# Designing a minibinder against a bacterial guanylate cyclase domain protein

A helical surface that mixes hydrophobic side chains with acids and bases poses a chemical problem: covering its greasy patches also takes water away from the charges beside them. Here a 64-residue minibinder meets such a surface on a guanylate cyclase domain-containing protein from a Gammaproteobacteria bacterium.

Target sequence: MQSGSAVTLPERLTQRSATLVTIDVTRCRHLLSQIDDGAERVLFLDDFYTLVTLHIEAGGGEVLKHMGDSVFALFDEDDCLEAITALSEMRAAFPAICRKRGLTPTDLRASVHIGEVIVGGFGPNGYRDALGTAAGVVFAMEGPGITVSEQVYRKLPSGARSPWQKRGGKISYHMT

Starting binder: MKELENALDRLFDAFEKKGISKEEAQERLKHFENAYNYLKEKGATESQLQIVLDAIESVINLYN

Predicted starting complex, target first:
Amino acid sequence: MQSGSAVTLPERLTQRSATLVTIDVTRCRHLLSQIDDGAERVLFLDDFYTLVTLHIEAGGGEVLKHMGDSVFALFDEDDCLEAITALSEMRAAFPAICRKRGLTPTDLRASVHIGEVIVGGFGPNGYRDALGTAAGVVFAMEGPGITVSEQVYRKLPSGARSPWQKRGGKISYHMT
Amino acid sequence: MKELENALDRLFDAFEKKGISKEEAQERLKHFENAYNYLKEKGATESQLQIVLDAIESVINLYN
């Protein structure tokens, strides 16, 4: 049930609709098993975060946080196509950062959903995050390549919908 | 920086080959350049800056 808010949010928090993105390294345990040294595994993850940040911010989005082999980011609610383009470009660039360290590449997978979140600084240290049911949805989405929710798909221009396929009656659309 | 400028010139050519308008291509180049400079100002290492240059190259290849 979504009511007109009876709760006043502190100024550090803003309720808004946003395009929410997760990016994950596929088979990350397998990929990192190619590196014997634990510190070098961490430095690879840092390379991954650098690549993701480059493409997200170049596309007009914001990286919110790193979560091990995953990144959580957001774009404005009207920027679904920009988000998808950034994801396609970063996926194309990911093998190079693997090969630079002598690794046989895996891939990135990404999920995209649009919905309402509360965004801002949380907890006593003001760590940036986006929380809400829509965040739960994007974190729960599965699938290879770039996966978008029906809400995202329906916001795409009609000319941009042809590469997307609905899978077996699922409520998500996938592009490899 | 000559490496960044060279990469951006080649990225521009790739965007035009893909059929992106000159204006949109210039805007896209500006976003990549700004991201590079932002990371440099925030203390990115030479290795991290090289990741940026390599990413631009990968996008060039994606559109060829």

All structures and binding outcomes here are computed, not measured. Each trial mutates the running best, initially the starting binder.

## Trial 1: Y38K/Q50W

Binder Y38 and Q50 only graze target E57 and K100, respectively. If we introduce Y38K/Q50W, predicted binding holds about steady. The replacements make equally faint contacts, suggesting that neither adds much, and are not kept.

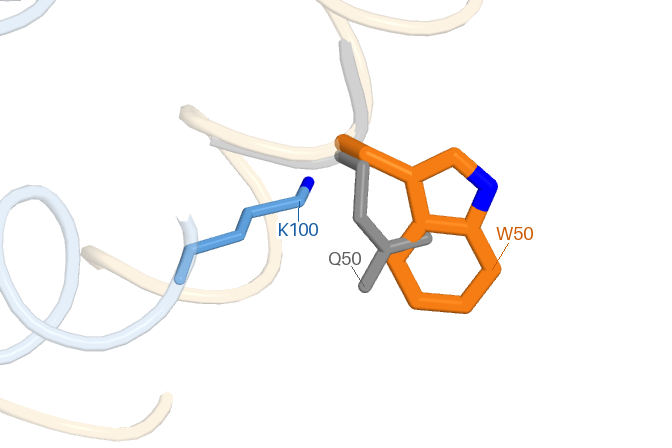
Q50W beside target K100, with the old side chain gray, the new one orange and target residues blue. Only one of the repeated predictions is pictured each time, with dashes for its possible hydrogen bonds; a bond that most other predictions lack is treated as absent in the text.

## Trial 2: F32M/Q48Y

Binder F32 brushes target H55 and E89, while Q48 hydrogen-bonds to target D46. With F32M/Q48Y in place, modelled engagement is far worse than for the running best. No reliable bound arrangement emerges, so contacts cannot explain the loss.

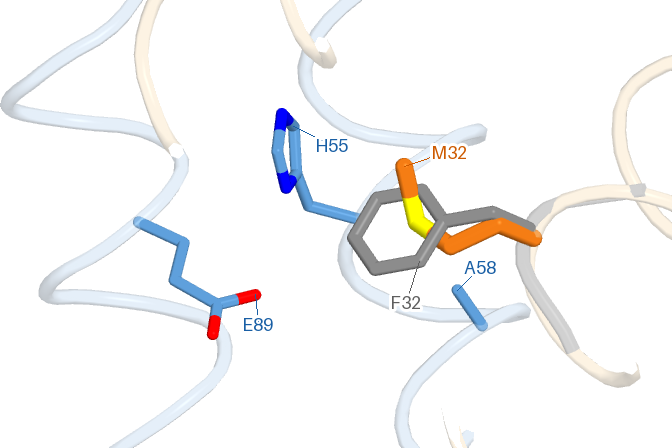
F32M overlaid on the earlier complex, near target H55, A58 and E89.

## Trial 3: F32Y/V52R

Binder F32 lightly meets target H55 and E89, and V52 rests against target L54. Evaluating F32Y/V52R gives a much looser predicted binder, with no dependable placement. Burying arginine against leucine may be costly, but the two mutations are not separated.

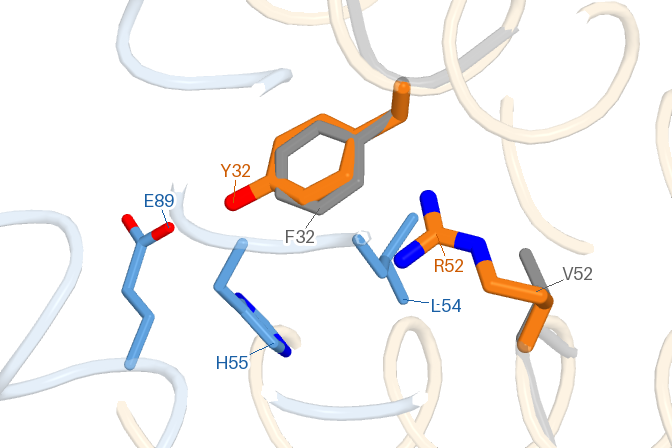
F32Y/V52R overlaid on the earlier complex, near target L54, H55 and E89.

## Trial 4: F15Y/S58A

Binder F15 has no persistent target contact, and S58 lies against target A93. If we introduce F15Y/S58A, we see tighter predicted binding, and both mutations carry forward.

Binder Y15 packs against and hydrogen-bonds to target E89, while A58 still meets target A93. The added hydroxyl plausibly suits the carboxylate, and alanine its nonpolar neighbour. Elsewhere, binder H31 gains packing against target E57, S47 hydrogen-bonds to target K100, and E24 approaches target E82. Binder R28 loses its salt bridge to target E89, and Q48 its hydrogen bond to target D46.

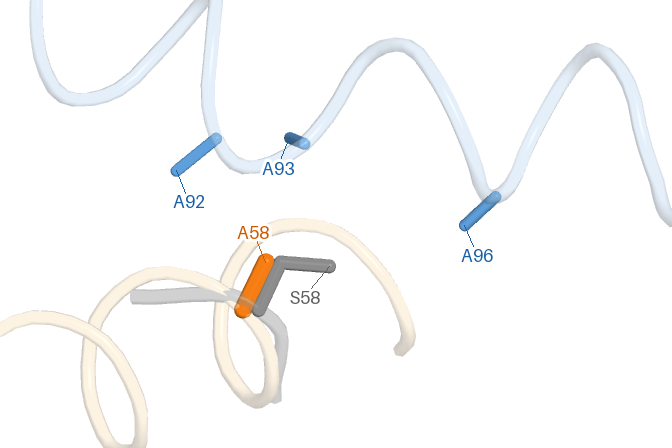
S58A beside target A92, A93 and A96.

## Trial 5: F32M

Binder F32 now nestles against target L54, H55 and A58. With F32M in place, the target is predicted to be engaged about as well as by the running best, which stays unchanged. Methionine retains target L54 and A58, so a flexible hydrophobic chain seems sufficient. This casts suspicion on Q48Y in trial 2, although the background differs.

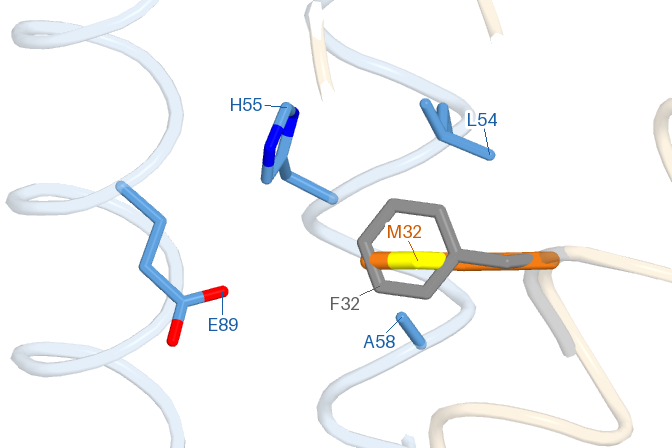
F32M among target L54, H55, A58 and E89.

## Trial 6: F32Y

Next under evaluation is F32Y, adding a hydroxyl to the ring against target L54, H55 and A58. The result is a looser predicted binder than the running best. Tyrosine keeps the packing against target L54 and A58 and hydrogen-bonds to target H55 and E89. Those bonds may not repay the cost of stripping water from the hydroxyl.

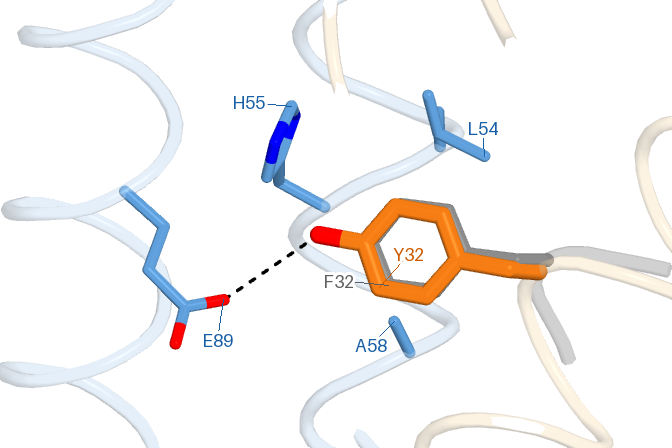
F32Y among target L54, H55, A58 and E89.

## Trial 7: I51H

Binder I51 sits against target D47 and I97. If we introduce I51H, predicted binding is far looser. The binder cannot be placed reliably; a polar, flat ring is probably a poor substitute for this branched hydrocarbon.

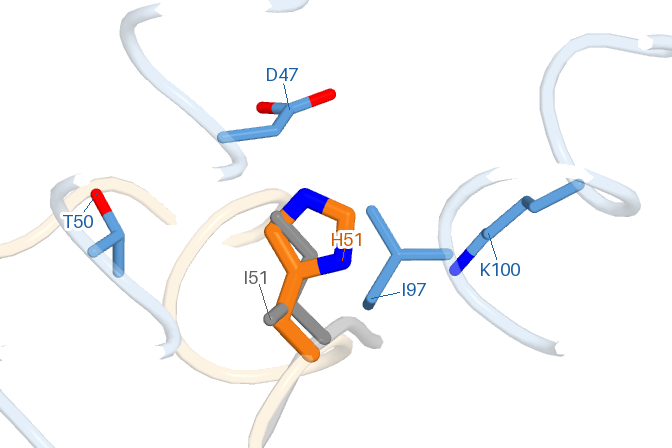
I51H near target D47, T50, I97 and K100.

## Trial 8: E24M

Binder E24 holds its negative charge close to target E82. With E24M in place, modelled engagement improves, making this the running best. Methionine only skims target E82, and binder R28 regains its salt bridge to target E89. Relief of repulsion is a likelier cause than new packing.

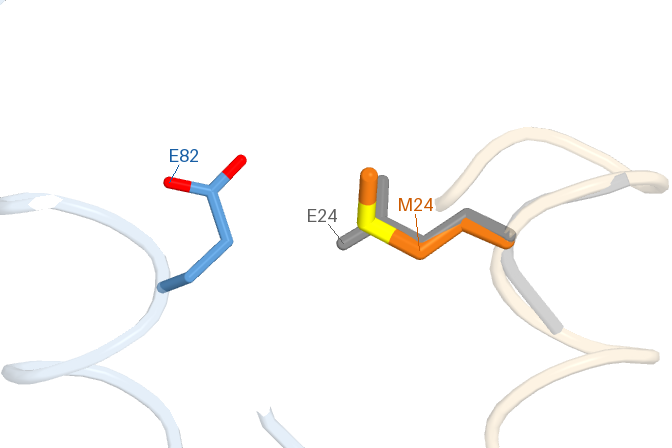
E24M beside target E82.

## Trial 9: D54K/Y63K

Binder D54 grazes target A96, while Y63 packs against and hydrogen-bonds to target E89. Evaluating D54K/Y63K gives a far looser predicted binder, without a trustworthy bound structure. Losing the tyrosine contact could be responsible, as could reversing the charge at binder position 54.

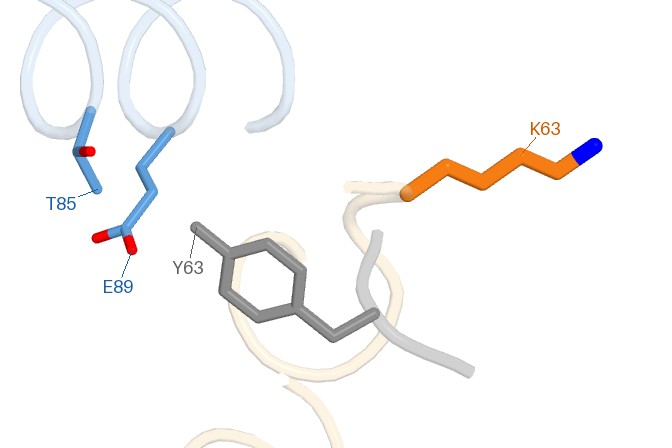
Y63K overlaid on the earlier complex, near target T85 and E89.

## Trial 10: H31E/F32S

Binder H31 leans on target E57 and A58, and F32 on target L54, H55 and A58. If we introduce H31E/F32S, we see much looser computed binding. No convincing complex forms. Placing an acid beside target E57 and removing a large hydrophobic side chain could both hurt.

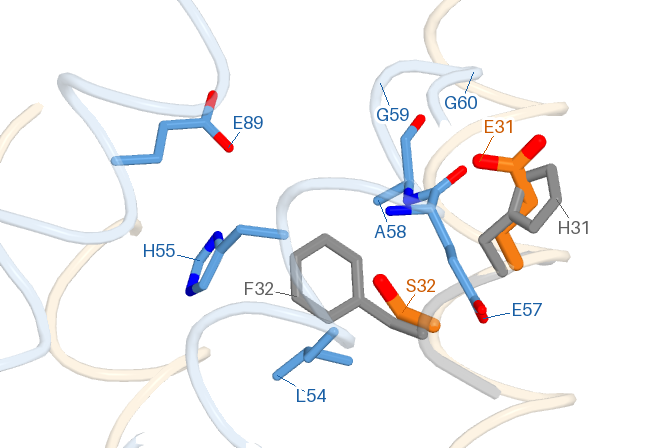
H31E/F32S overlaid on the earlier complex, near target L54, H55, E57 and A58.

## Trial 11: F32L/S47G

Binder F32 covers target L54, H55 and A58, while S47 now just reaches target K100. With F32L/S47G in place, predicted engagement is far worse than for the running best.

Leucine loses target H55, although binder M24 and R28 gain packing against target E82 and T85, respectively. Methionine loses the same contact harmlessly in trial 5, so leucine's branched shape or glycine's tendency to destabilize helices may matter more.

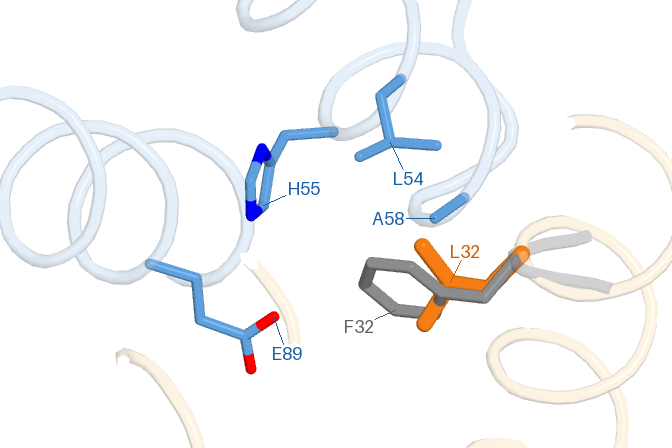
F32L among target L54, H55, A58 and E89.

## Trial 12: M24R/L39F

Binder M24 and L39 make glancing contacts with target E82 and T50, respectively. Evaluating M24R/L39F gives a looser predicted binder than the running best. Yet R24 forms a salt bridge with target E82, F39 packs against target T50, and binder H31 hydrogen-bonds to the backbone of target E57. These gains leave the loss unexplained.

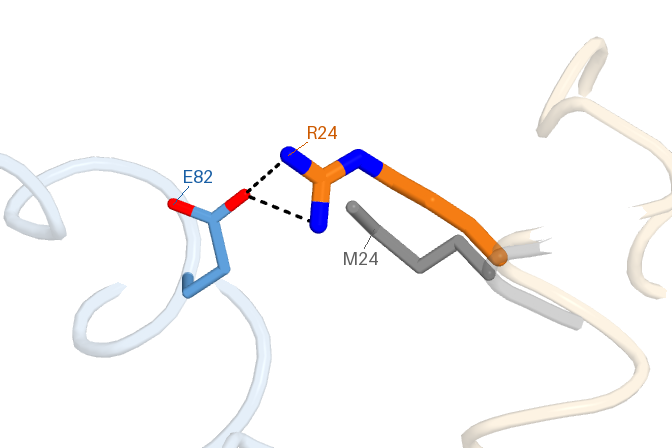
M24R beside target E82.

## Trial 13: A55M

Binder A55 lies just within reach of target L51, L54, H55 and A93. If we introduce A55M, predicted binding becomes much looser. Methionine presses against target L51, L54 and A93, but this enclosed space may be too small to accept it without strain.

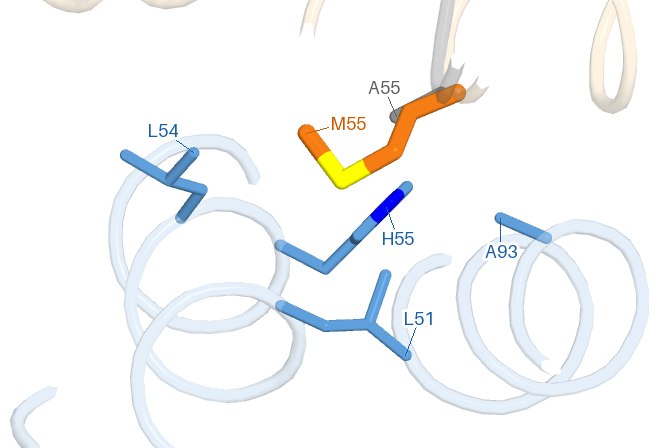
A55M among target L51, L54, H55 and A93.

## Trial 14: Q50D/A55S

Binder Q50 has no lasting target contact, and A55 lightly borders target L51, L54, H55 and A93. With Q50D/A55S in place, the target is predicted to be engaged better, and the pair is kept.

D50 forms a salt bridge with target K100, and S55 hydrogen-bonds to target H55 while adding little bulk. Binder D54 and A58 also settle against target A96 and A92, respectively. Charge pairing, the compact hydrogen bond or both may explain the gain.

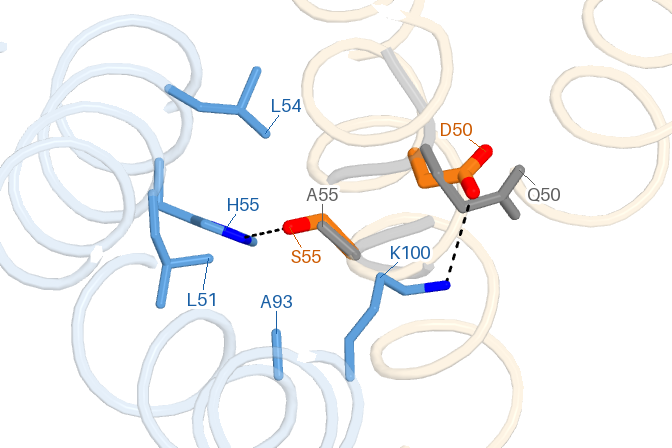
Q50D/A55S with target L51, L54, H55, A93 and K100.

## Trial 15: Y15F/L62F

Binder Y15 hydrogen-bonds to target E89, and L62 spans target E89 and A92. Evaluating Y15F/L62F gives a far looser predicted binder. F15 lacks the hydrogen bond, F62 retains only target A92, and binder A58 loses its packing there. Reduced contact with target E89 is a plausible cause, to which either mutation could contribute.

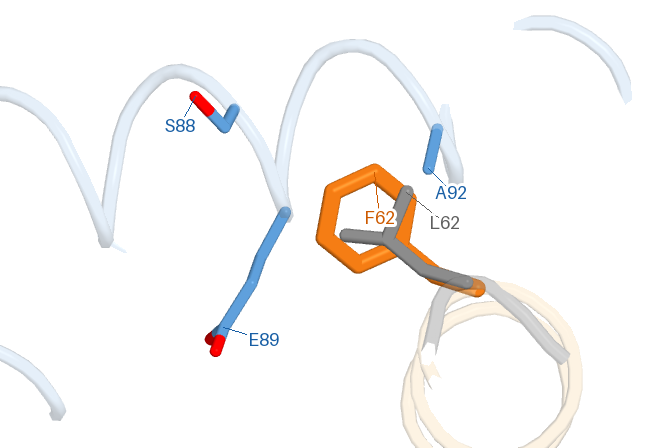
L62F near target S88, E89 and A92.

## Trial 16: Y15L

Binder Y15 offers target E89 both packing and a hydrogen bond. If we introduce Y15L alone, we see looser predicted binding. Leucine makes no sustained target contact, suggesting that tyrosine's reach and hydroxyl are useful here.

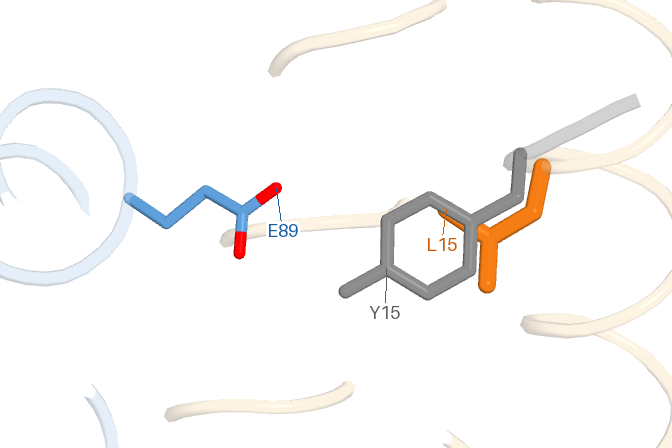
Y15L near target E89.

## Trial 17: S47I/Q48K

Binder S47 brushes target K100, while Q48 has no stable partner on the target. With S47I/Q48K in place, modelled engagement is better than for the running best, and both are kept. I47 lies against target K100 and R101, probably using their hydrocarbon stems. K48 forms salt bridges with target D46 and D47 and packs against target T50. Either set of contacts could supply the gain.

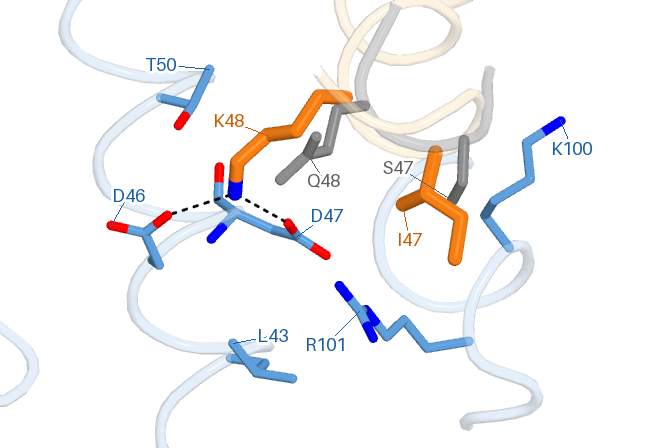
S47I/Q48K with target D46, D47, T50, K100 and R101.

## The final design

The best design, from trial 17, carries F15Y/E24M/S47I/Q48K/Q50D/A55S/S58A. It is predicted to bind far better than the start, with a confidently modelled interface.

Final binder: MKELENALDRLFDAYEKKGISKEMAQERLKHFENAYNYLKEKGATEIKLDIVLDSIEAVINLYN

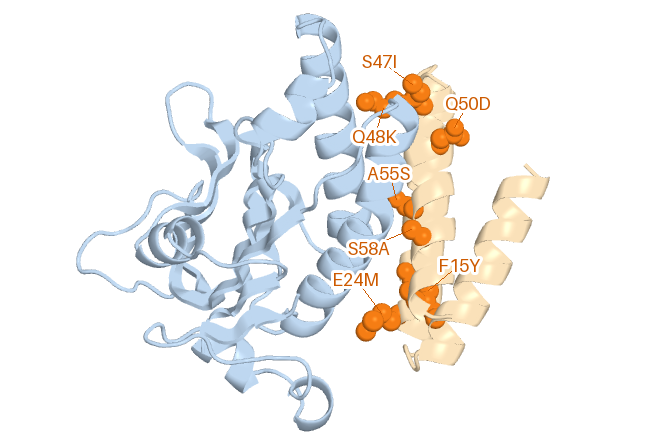
The final complex, with the target pale blue, the binder pale orange and side chains that differ from the start as orange spheres.

## What this target wants

The predictions favor a closely fitted hydrophobic centre. Binder I51 and V52 cover target L51, L54 and I97, helped by phenylalanine or methionine at binder position 32. Small side chains appear to suit binder positions 55 and 58: serine to bond with target H55, and alanine to lie against target A92 and A93.

Around that centre, they favor surrounding target E89 with hydrogen bonds from binder Y15 and Y63, a salt bridge from R28, and packing from V59 and L62. Binder K48 answers target D46 and D47, while binder D50 and D54 pair with target K100 and binder I47 packs alongside.

The predictions disfavor histidine at binder position 51, methionine's bulk at 55, tyrosine at 32, leucine at 15, and an acid at 24 facing target E82. Arginine at binder position 52, glycine at 47 and lysine at 63 are also suspect, though tested only in pairs. Extra contacts alone do not ensure better predicted binding, so judge each by whether its size and polarity suit the site.